# Antibody mutations against an Rv0428c-like SH3 domain protein

An arginine on a β-strand is the most distinctive residue of this site, meeting several residues of the antibody's long heavy-chain CDR-H3 loop. It belongs to the target, histone acetyltransferase Rv0428c-like SH3 domain-containing protein. All structures and outcomes here are computational predictions, untested by experiment.

Target sequence: MNLPEPGHRVVVRYMLPTGQATDALGELLSADAETVTVDGKRGVERIPRSAIIAAKEVPPPPAPRPRRHPSSPA

Starting antibody Fv: VH: QVQLQQSGAEVKKPGESLKISCKGSGYTFSSKPIGWVRQMPGKGLEWMGIIFPKNSVTRYSPSFQGQVTISADKSISTAYMQWSSLKASDTAMYYCARASSPPLTGPSQRGGYFLDIWGQGTMVTVSS VL: DIQMTQSPSTLSASVGDRVTITCRASQSIGSALAWYQQKPGKAPKLLIYQASTLQSGVPSRFSGSESGTEFTLTISSLQPDDFATYYCQQYLKLPYTFGQGTKLEIK

In silico complex, binder last:
């Protein structure tokens, strides 16, 4: 699993109880042997490593820019 | 027996620096975050910030960002709070506390850390 | 920031009374709420986390409940040892804000 150093921004994809995947996007607060903790827009989220499908570092959020496409990140 | 022992009371003048300490024992210090809470005389509890000693990641309340520095030295199981230039308005009791989280009940759980073990507090008095 | 509003600010009650203290969050926090007790001159003590789970060693007369963004701490039969100030705290979203406190006076 390719976690960046804590303090960096990450996306962590994990499995929900419904069988669908979802993402936690935010700053990596900690990553221990059993749990990964992400500080995201909707709050802090604690994810067991056993539920993680994939994880990667992401760039800092883009600065506000003139419209480029209607799908601009929120 | 889990304990957090804080450094002793301080009497300071405005403009002086200060570093207070919080030493953990009876558990693996680096395995849990340390939170800091201010209580001004006769007032309620204010959350100041949190540090993860294992990786030194810190998060501050916006009210305290840039006002204090939270740090830790995991090799001696100690967290610190420091001021570069004290103000009279910094007069307060300062608590450190061990942060903990509920057991996971599913593939993830929203919510971070509550404060399960508290130090005895360090009274800081800054007289102008 | 998520604001936590406690009521009442002060509560007077007699030994044996059922006492209720309320805390309201300014937005949804799920069950990420803790209750603390603080006696004069002492550090706070954790009573309840996850809205309704008692911390080890806390007497069973303490209980917590939630409905939407409203959280309640109940003491089913007030004891003299329960004279204290009580604080709620949300821990869903940083910063982990406290309520302003409820002072429980016995007599």
């Amino acid at each position: 699993m390719n976690l960046p150093e804590p303090g960096h921004r990450v996306v962590v994809r994990y499995m929900l109880p419904t069988g669908q995947a979802t993402d936690a996007l935010g700053e990596l607060l900690s990553a221990d042997a059993e749990t990964v903790t992400v500080d995201g827009k909707r709050g802090v989220e604690r994810i067991p490593r056993s539920a993680i499908i994939a994880a990667k570092e992401v760039p800092p959020p883009p600065a506000p820019r003139p419209r480029r496409h209607p799908s601009s990140p929120a | 027996q889990v304990q957090l022992q804080q450094s002793g009371a301080e009497v300071k003048k405005p403009g002086e620096s200060l570093k207070i300490s919080c030493k953990g024992s009876g558990y693996t210090f680096s395995s849990k975050p340390i939170g800091w809470v201010r209580q001004m005389p006769g007032k309620g509890l204010e959350w100041m910030g949190i540090i993860f000693p294992k990786n030194s990641v810190t998060r501050y309340s916006p009210s305290f960002q840039g006002q204090v520095t939270i740090s830790a030295d995991k090799s001696i199981s100690t967290a610190y709070m420091q001021w570069s230039s004290l103000k009279a308005s910094d007069t307060a009791m300062y608590y450190c506390a061990r942060a903990s989280s509920p057991p996971l009940t599913g593939p993830s759980q929203r919510g971070g850390y509550f404060l399960d073990i508290w130090g005895q507090g360090t009274m800081v008095t800054v007289s102008s | 920031d998520i604001q936590m509003t406690q009521s009442p600010s002060t509560l007077s009650a007699s030994v044996g009374d059922r006492v209720t203290i309320t805390c309201r969050a300014s937005q949804s926090i799920g069950s990420a709420l803790a209750w603390y007790q603080q006696k004069p001159g002492k550090a706070p003590k954790l009573l309840i986390y996850q809205a309704s789970t008692l911390q080890s060693g806390v007497p069973s007369r303490f209980s917590g409940s939630e409905s939407g963004t409203e959280f309640t701490l109940t003491i089913s039969s007030l004891q003299p040892d329960d004279f204290a100030t009580y604080y709620c705290q949300q821990y869903l979203k940083l910063p982990y804000t406290f309520g302003q406190g409820t002072k429980l006076e016995i007599k």

Numbering is sequential along each chain. Antibody residues are marked heavy or light, and all others belong to the target. Each step is compared with the reference, the best design so far.

At the start, heavy Gln109, heavy Gly111 and light Leu92 form backbone hydrogen bonds with the target strand running from Val44 to that arginine, Arg46. CDR-H2 covers target Pro6, Leu29 and Ser30, while heavy Arg59 forms salt bridges with target Glu27 and Asp39.

## 1. Heavy Val57, light Leu94 and light Tyr96

With proline in place of heavy Val57, light Leu94 and light Tyr96, predicted binding weakens. In the reference, heavy Val57 in CDR-H2 rests against target Pro6 and Leu29. In CDR-L3, light Leu94 contacts target Val44, which light Tyr96 only grazes. The variant has no reliable bound arrangement. Prolines may distort these loops, but their separate effects are unknown.

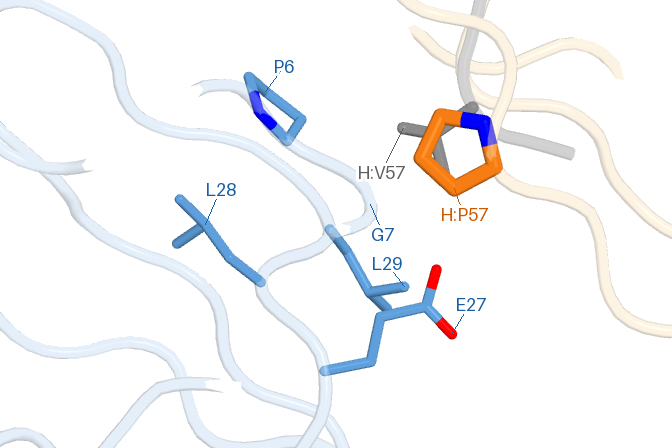
Proline (orange) in place of heavy Val57 (gray), with target residues including Pro6, Glu27 and Leu29 in blue. Dashes in these pictures mark polar contacts in a single prediction; the discussion ignores those that don't recur across predictions.

## 2. Heavy Val57, heavy Gln109 and light Leu94

Isoleucine in place of both heavy Val57 and light Leu94, with histidine in place of heavy Gln109, is expected to lower affinity for the target. The original residues supply nonpolar contacts and a CDR-H3 backbone bond to target Arg46. Isoleucine remains nonpolar, and histidine could in principle keep that bond, yet the variant cannot be placed with confidence. The contacts do not identify the cause.

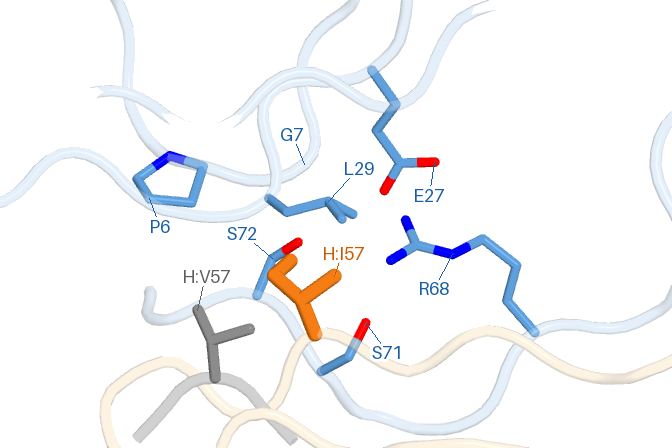
Isoleucine in place of heavy Val57, with target Pro6, Gly7, Glu27 and Leu29.

## 3. Heavy Gly111

If isoleucine is put in place of heavy Gly111, modelled binding goes down. This CDR-H3 glycine pairs its backbone with that of target Val44, and the variant has no dependable pose. A bulky, β-branched, nonpolar side chain may fit poorly so close to the strand. The starting design remains the reference.

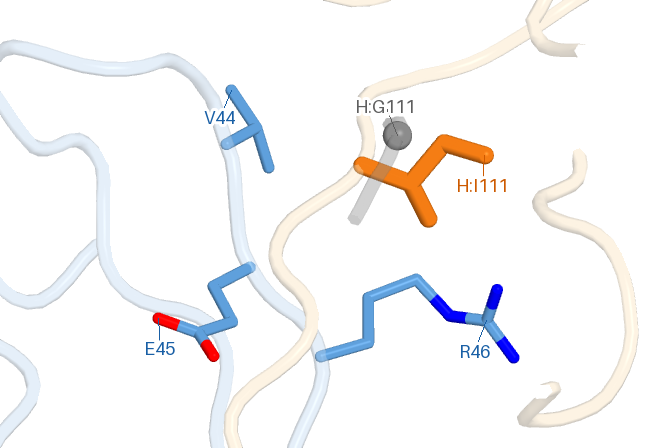
Isoleucine in place of heavy Gly111, laid onto the reference pose beside target Val44, Glu45 and Arg46.

## 4. Heavy Pro103 and heavy Arg110

With alanine in place of heavy Pro103 and lysine in place of heavy Arg110, predicted binding improves greatly. Both lie in CDR-H3. The proline only brushes target Arg46, and the alanine makes no lasting contact. Heavy Arg110 hydrogen bonds to the backbone of target Arg42, but brings two positive charges together. The lysine instead lies against target Glu45 and forms a salt bridge with it.

Exchanging repulsion for attraction plausibly explains the gain, although neither mutation is tested alone. Both enter the reference.

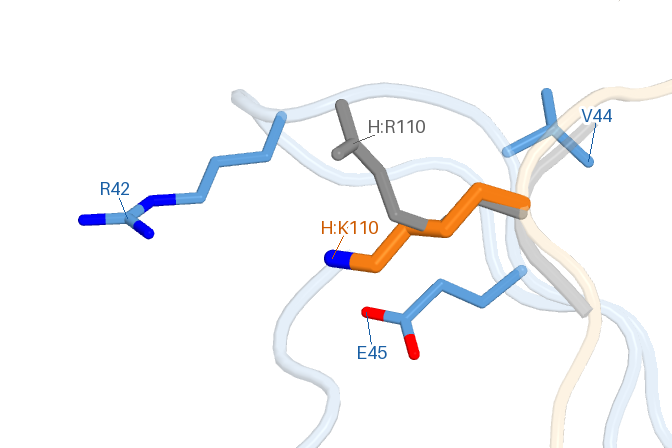
Lysine in place of heavy Arg110, with target Arg42, Val44 and Glu45.

## 5. Heavy Phe52, heavy Ser101 and light Leu94

Isoleucine in place of heavy Phe52, glycine in place of heavy Ser101 and methionine in place of light Leu94 are together expected to lower affinity sharply. The CDR-H2 phenylalanine covers target Leu29 and Ser30, the CDR-H3 serine hydrogen bonds to Arg46, and the leucine contacts Val44. No convincing complex emerges for the variant, perhaps because three loops are disturbed at once.

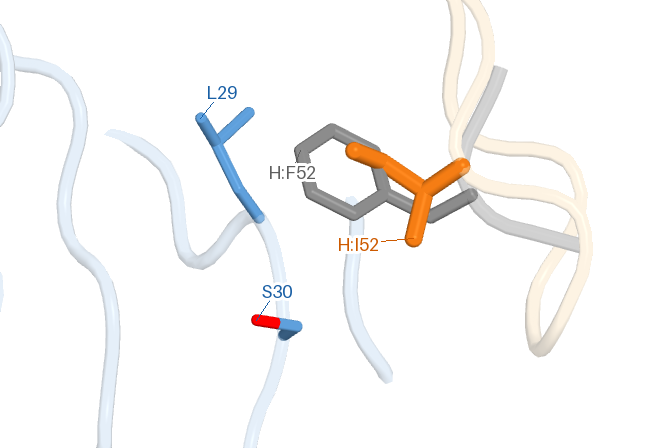
Isoleucine in place of heavy Phe52, with target Leu29 and Ser30.

## 6. Light Tyr96

If phenylalanine is put in place of light Tyr96, computed binding goes up. The tyrosine scarcely reaches target Val44, whereas the phenylalanine packs against it. Removing the hydroxyl probably lets the ring settle against this nonpolar side chain. Light Leu92 also gains contact with target Gly43, while heavy Lys110 loses its packing against Glu45. The mutation is carried forward.

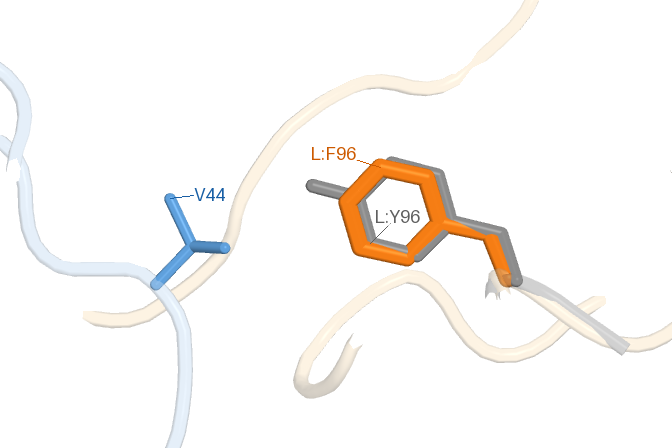
Phenylalanine in place of light Tyr96, with target Val44.

## 7. Heavy Gly112

With serine in place of heavy Gly112, predicted binding weakens greatly. This CDR-H3 glycine has only glancing contact with target Val44 and Arg46, yet the variant's position on the target becomes uncertain. The loop may need a backbone conformation, or a tight fit, that glycine allows.

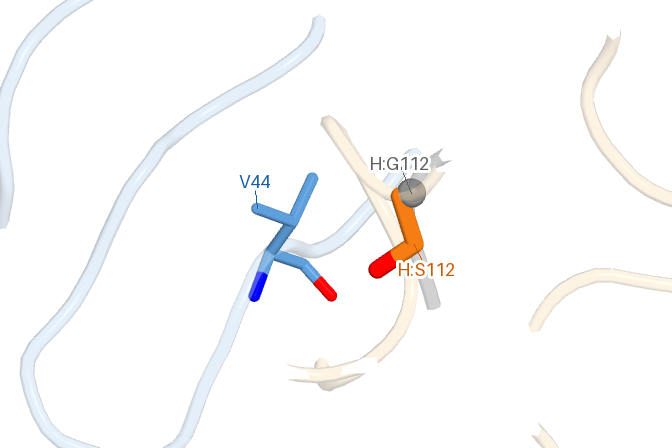
Serine in place of heavy Gly112, laid onto the reference pose beside target Val44.

## 8. Light Phe96

Methionine in place of light Phe96 is expected to lower affinity substantially. The ring's packing against target Val44 disappears, and methionine finds no stable contact. Heavy Ser101 also loses its hydrogen bond to target Arg46, and heavy Tyr113 loses its hydrogen bond and packing with Thr37. The ring may therefore help support neighbouring CDR-H3 in a way that a flexible chain cannot.

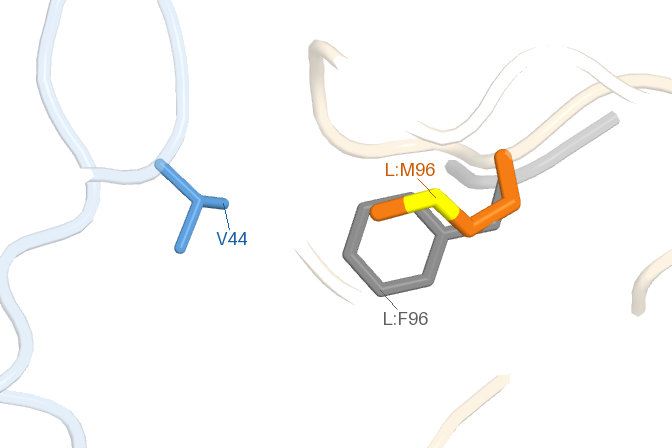
Methionine in place of light Phe96, with target Val44.

## 9. Heavy Lys110 and heavy Gly112

If proline is put in place of heavy Lys110 and serine in place of heavy Gly112, modelled binding goes down steeply. Both original residues only skim the target strand in the current reference, and the variant yields no trustworthy pose. The serine alone causes a large predicted loss in step 7, so the proline's effect cannot be judged.

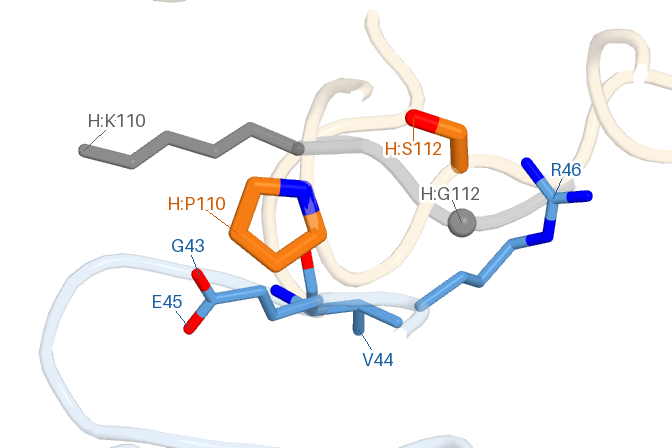
Proline in place of heavy Lys110 and serine in place of heavy Gly112, laid onto the reference pose beside target Gly43 to Arg46.

## 10. Light Phe96

With leucine in place of light Phe96, predicted binding weakens greatly. Leucine does not maintain the contact with target Val44. The hydrogen bonds from heavy Ser101 and heavy Tyr113 again disappear, as does the contact between heavy Phe52 and target Ser30. Together with step 8, this suggests that the position needs the ring's size and shape as well as its nonpolar character.

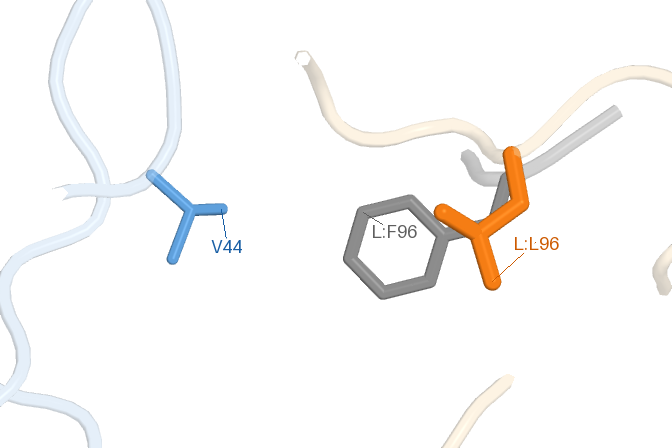
Leucine in place of light Phe96, with target Val44.

## 11. Heavy Asn55, heavy Val57 and light Pro95

Phenylalanine in place of heavy Asn55, glutamate in place of heavy Val57 and aspartate in place of light Pro95 are expected to lower affinity sharply. In CDR-H2, the asparagine touches target Pro6 and hydrogen bonds to the Leu29 backbone, while the valine contacts both residues. The proline has no steady contact but may shape CDR-L3. The variant's placement is unresolved. Repulsion between the glutamate and target Glu27 is one possible contributor.

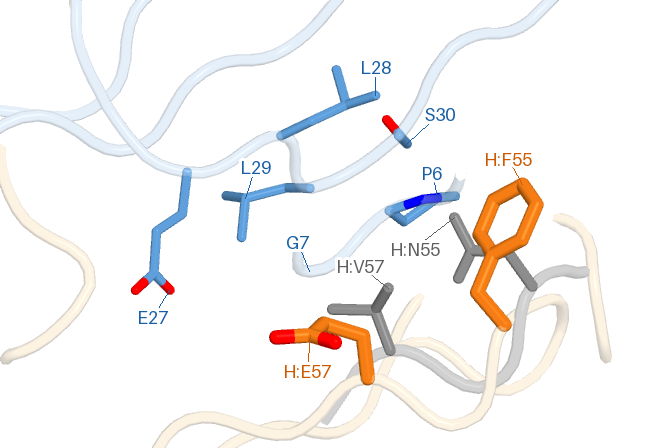
Phenylalanine in place of heavy Asn55 and glutamate in place of heavy Val57, with target Pro6, Glu27, Leu29 and Ser30.

## 12. Heavy Ser101

If histidine is put in place of heavy Ser101, computed binding goes down steeply. Like serine, histidine touches target Arg46 and hydrogen bonds to it. The only contact lost is the hydrogen bond between heavy Tyr113 and target Thr37, so the contacts do not readily explain a drop this large.

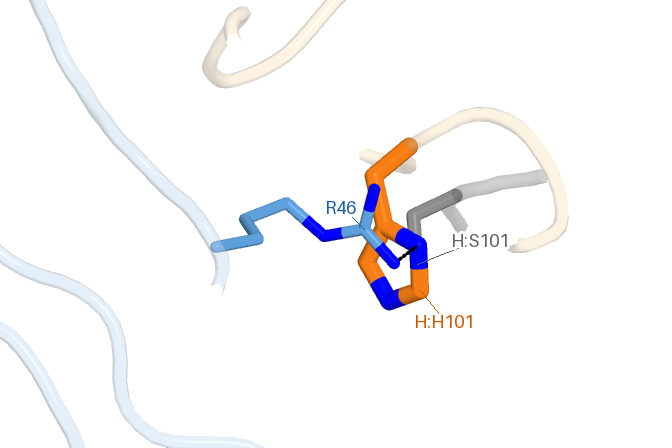
Histidine in place of heavy Ser101, with target Arg46.

## 13. Heavy Gly106

With valine in place of heavy Gly106, predicted binding holds roughly steady. Either residue at this CDR-H3 position makes only marginal contact with target Pro48, so the added side chain appears to be accommodated without contributing. The reference keeps glycine.

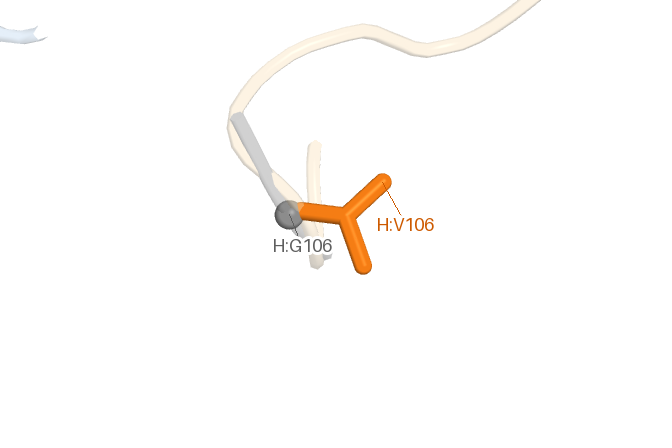
Valine in place of heavy Gly106, with no target residue close enough to be drawn.

## 14. Heavy Gly112

Arginine in place of heavy Gly112 is expected to lower affinity greatly. The glycine's faint contacts with target Val44 and Arg46 give way to an undefined binding pose. Nearby target arginines might repel the new charge, but small, neutral serine also fares badly. A need for glycine itself better fits both results.

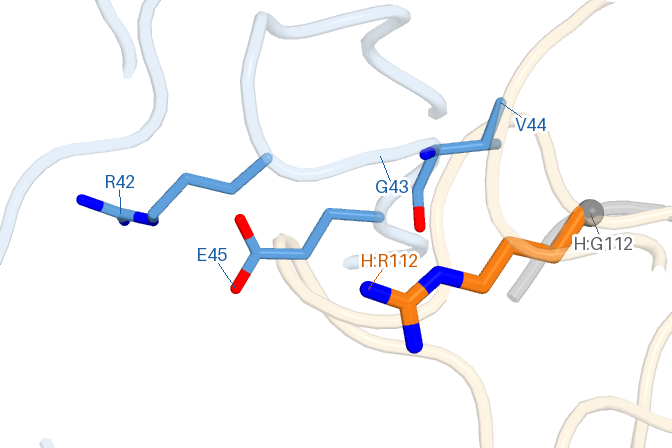
Arginine in place of heavy Gly112, laid onto the reference pose beside target Arg42 to Glu45.

## 15. Heavy Val57

If tyrosine is put in place of heavy Val57, modelled binding goes up. Tyrosine keeps the contacts with target Pro6 and Leu29, reaches Gly7 and hydrogen bonds to Glu27. A ring with a polar tip seems suited to this nonpolar patch with an acidic edge.

Light Leu94 gains contact with target Leu29 as heavy Arg59 loses it. The hydrogen bonds from heavy Asn55 to target Leu29 and from heavy Tyr113 to Thr37 also disappear, suggesting that neither is essential. The tyrosine joins the reference.

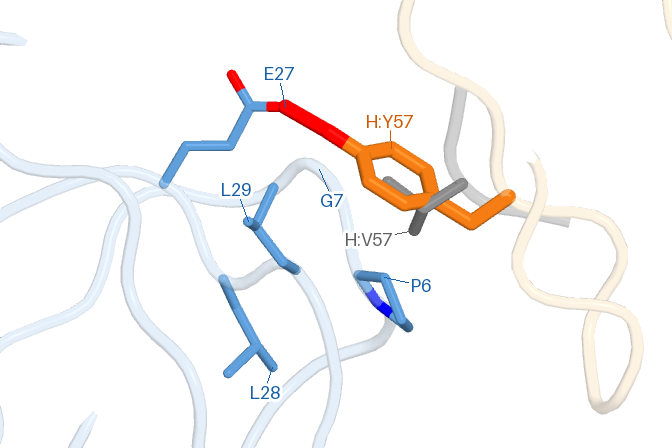
Tyrosine in place of heavy Val57, with target Pro6, Gly7, Glu27 and Leu29.

## 16. Heavy Ala103, heavy Pro107 and heavy Gly111

With proline in place of heavy Ala103, valine in place of heavy Pro107 and aspartate in place of heavy Gly111, predicted binding improves. The restored heavy Pro103, like the alanine, has no persistent contact. Heavy Val107 keeps the contact with target Pro17 but gives up those with Tyr14 and Leu16. Heavy Asp111 preserves the backbone bond to target Val44 and adds a salt bridge with Arg46, while heavy Lys110 again lies against Glu45.

The salt bridge is a plausible source of the gain, although no variant isolates it. Heavy position 111 evidently can accept a side chain, so the loss in step 3 may reflect isoleucine's shape or nonpolar character. All three mutations are kept.

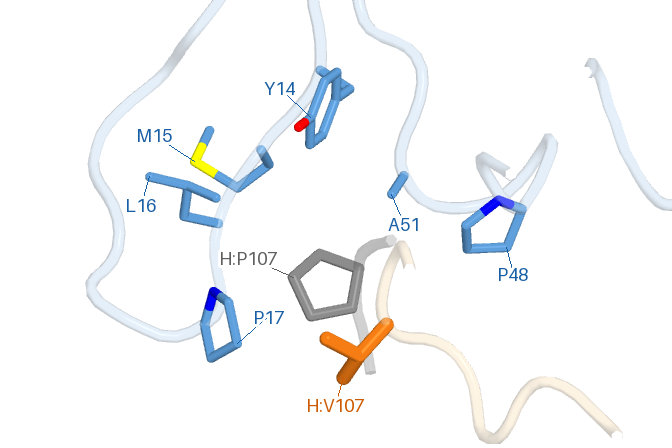
Valine in place of heavy Pro107, with target Tyr14, Leu16, Pro17 and Pro48.

## What the target wants from a binder

The best design is that of step 16, with a confidently modelled interface and far better predicted binding than the start. It differs from the start by heavy Tyr57, heavy Val107, heavy Lys110, heavy Asp111 and light Phe96.

Final sequence: VH: QVQLQQSGAEVKKPGESLKISCKGSGYTFSSKPIGWVRQMPGKGLEWMGIIFPKNSYTRYSPSFQGQVTISADKSISTAYMQWSSLKASDTAMYYCARASSPPLTGVSQKDGYFLDIWGQGTMVTVSS VL: DIQMTQSPSTLSASVGDRVTITCRASQSIGSALAWYQQKPGKAPKLLIYQASTLQSGVPSRFSGSESGTEFTLTISSLQPDDFATYYCQQYLKLPFTFGQGTKLEIK

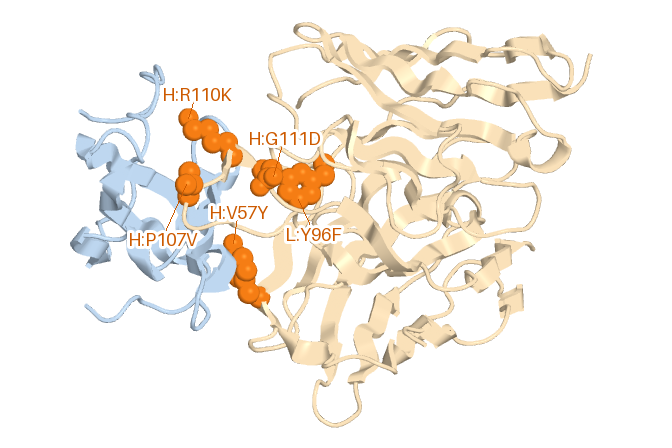
The final complex, with the target pale blue, the antibody pale orange and side chains that differ from the start as orange spheres.

The predictions favor a binder that holds the target strand from Val44 to Arg46 through the backbones of heavy Gln109, heavy Asp111 and light Leu92. Charges along this strand appear to work best when complementary, with aspartate at heavy 111 facing target Arg46 and lysine at heavy 110 beside Glu45, though both arrive alongside other mutations. Heavy Leu104 and heavy Ser108 extend the interface over target Pro48 and Tyr14.

Single mutations support phenylalanine at light 96 against target Val44, tyrosine at heavy 57 across Pro6, Leu29 and Glu27, a small serine at heavy 101 and glycine at heavy 112. Heavy Phe52 on target Leu29 and the salt bridges from heavy Arg59 to Glu27 and Asp39 persist, but are not tested separately.

The predictions disfavor methionine or leucine at light 96, histidine at heavy 101, isoleucine at heavy 111, serine or arginine at heavy 112, and several prolines introduced into the contact loops together.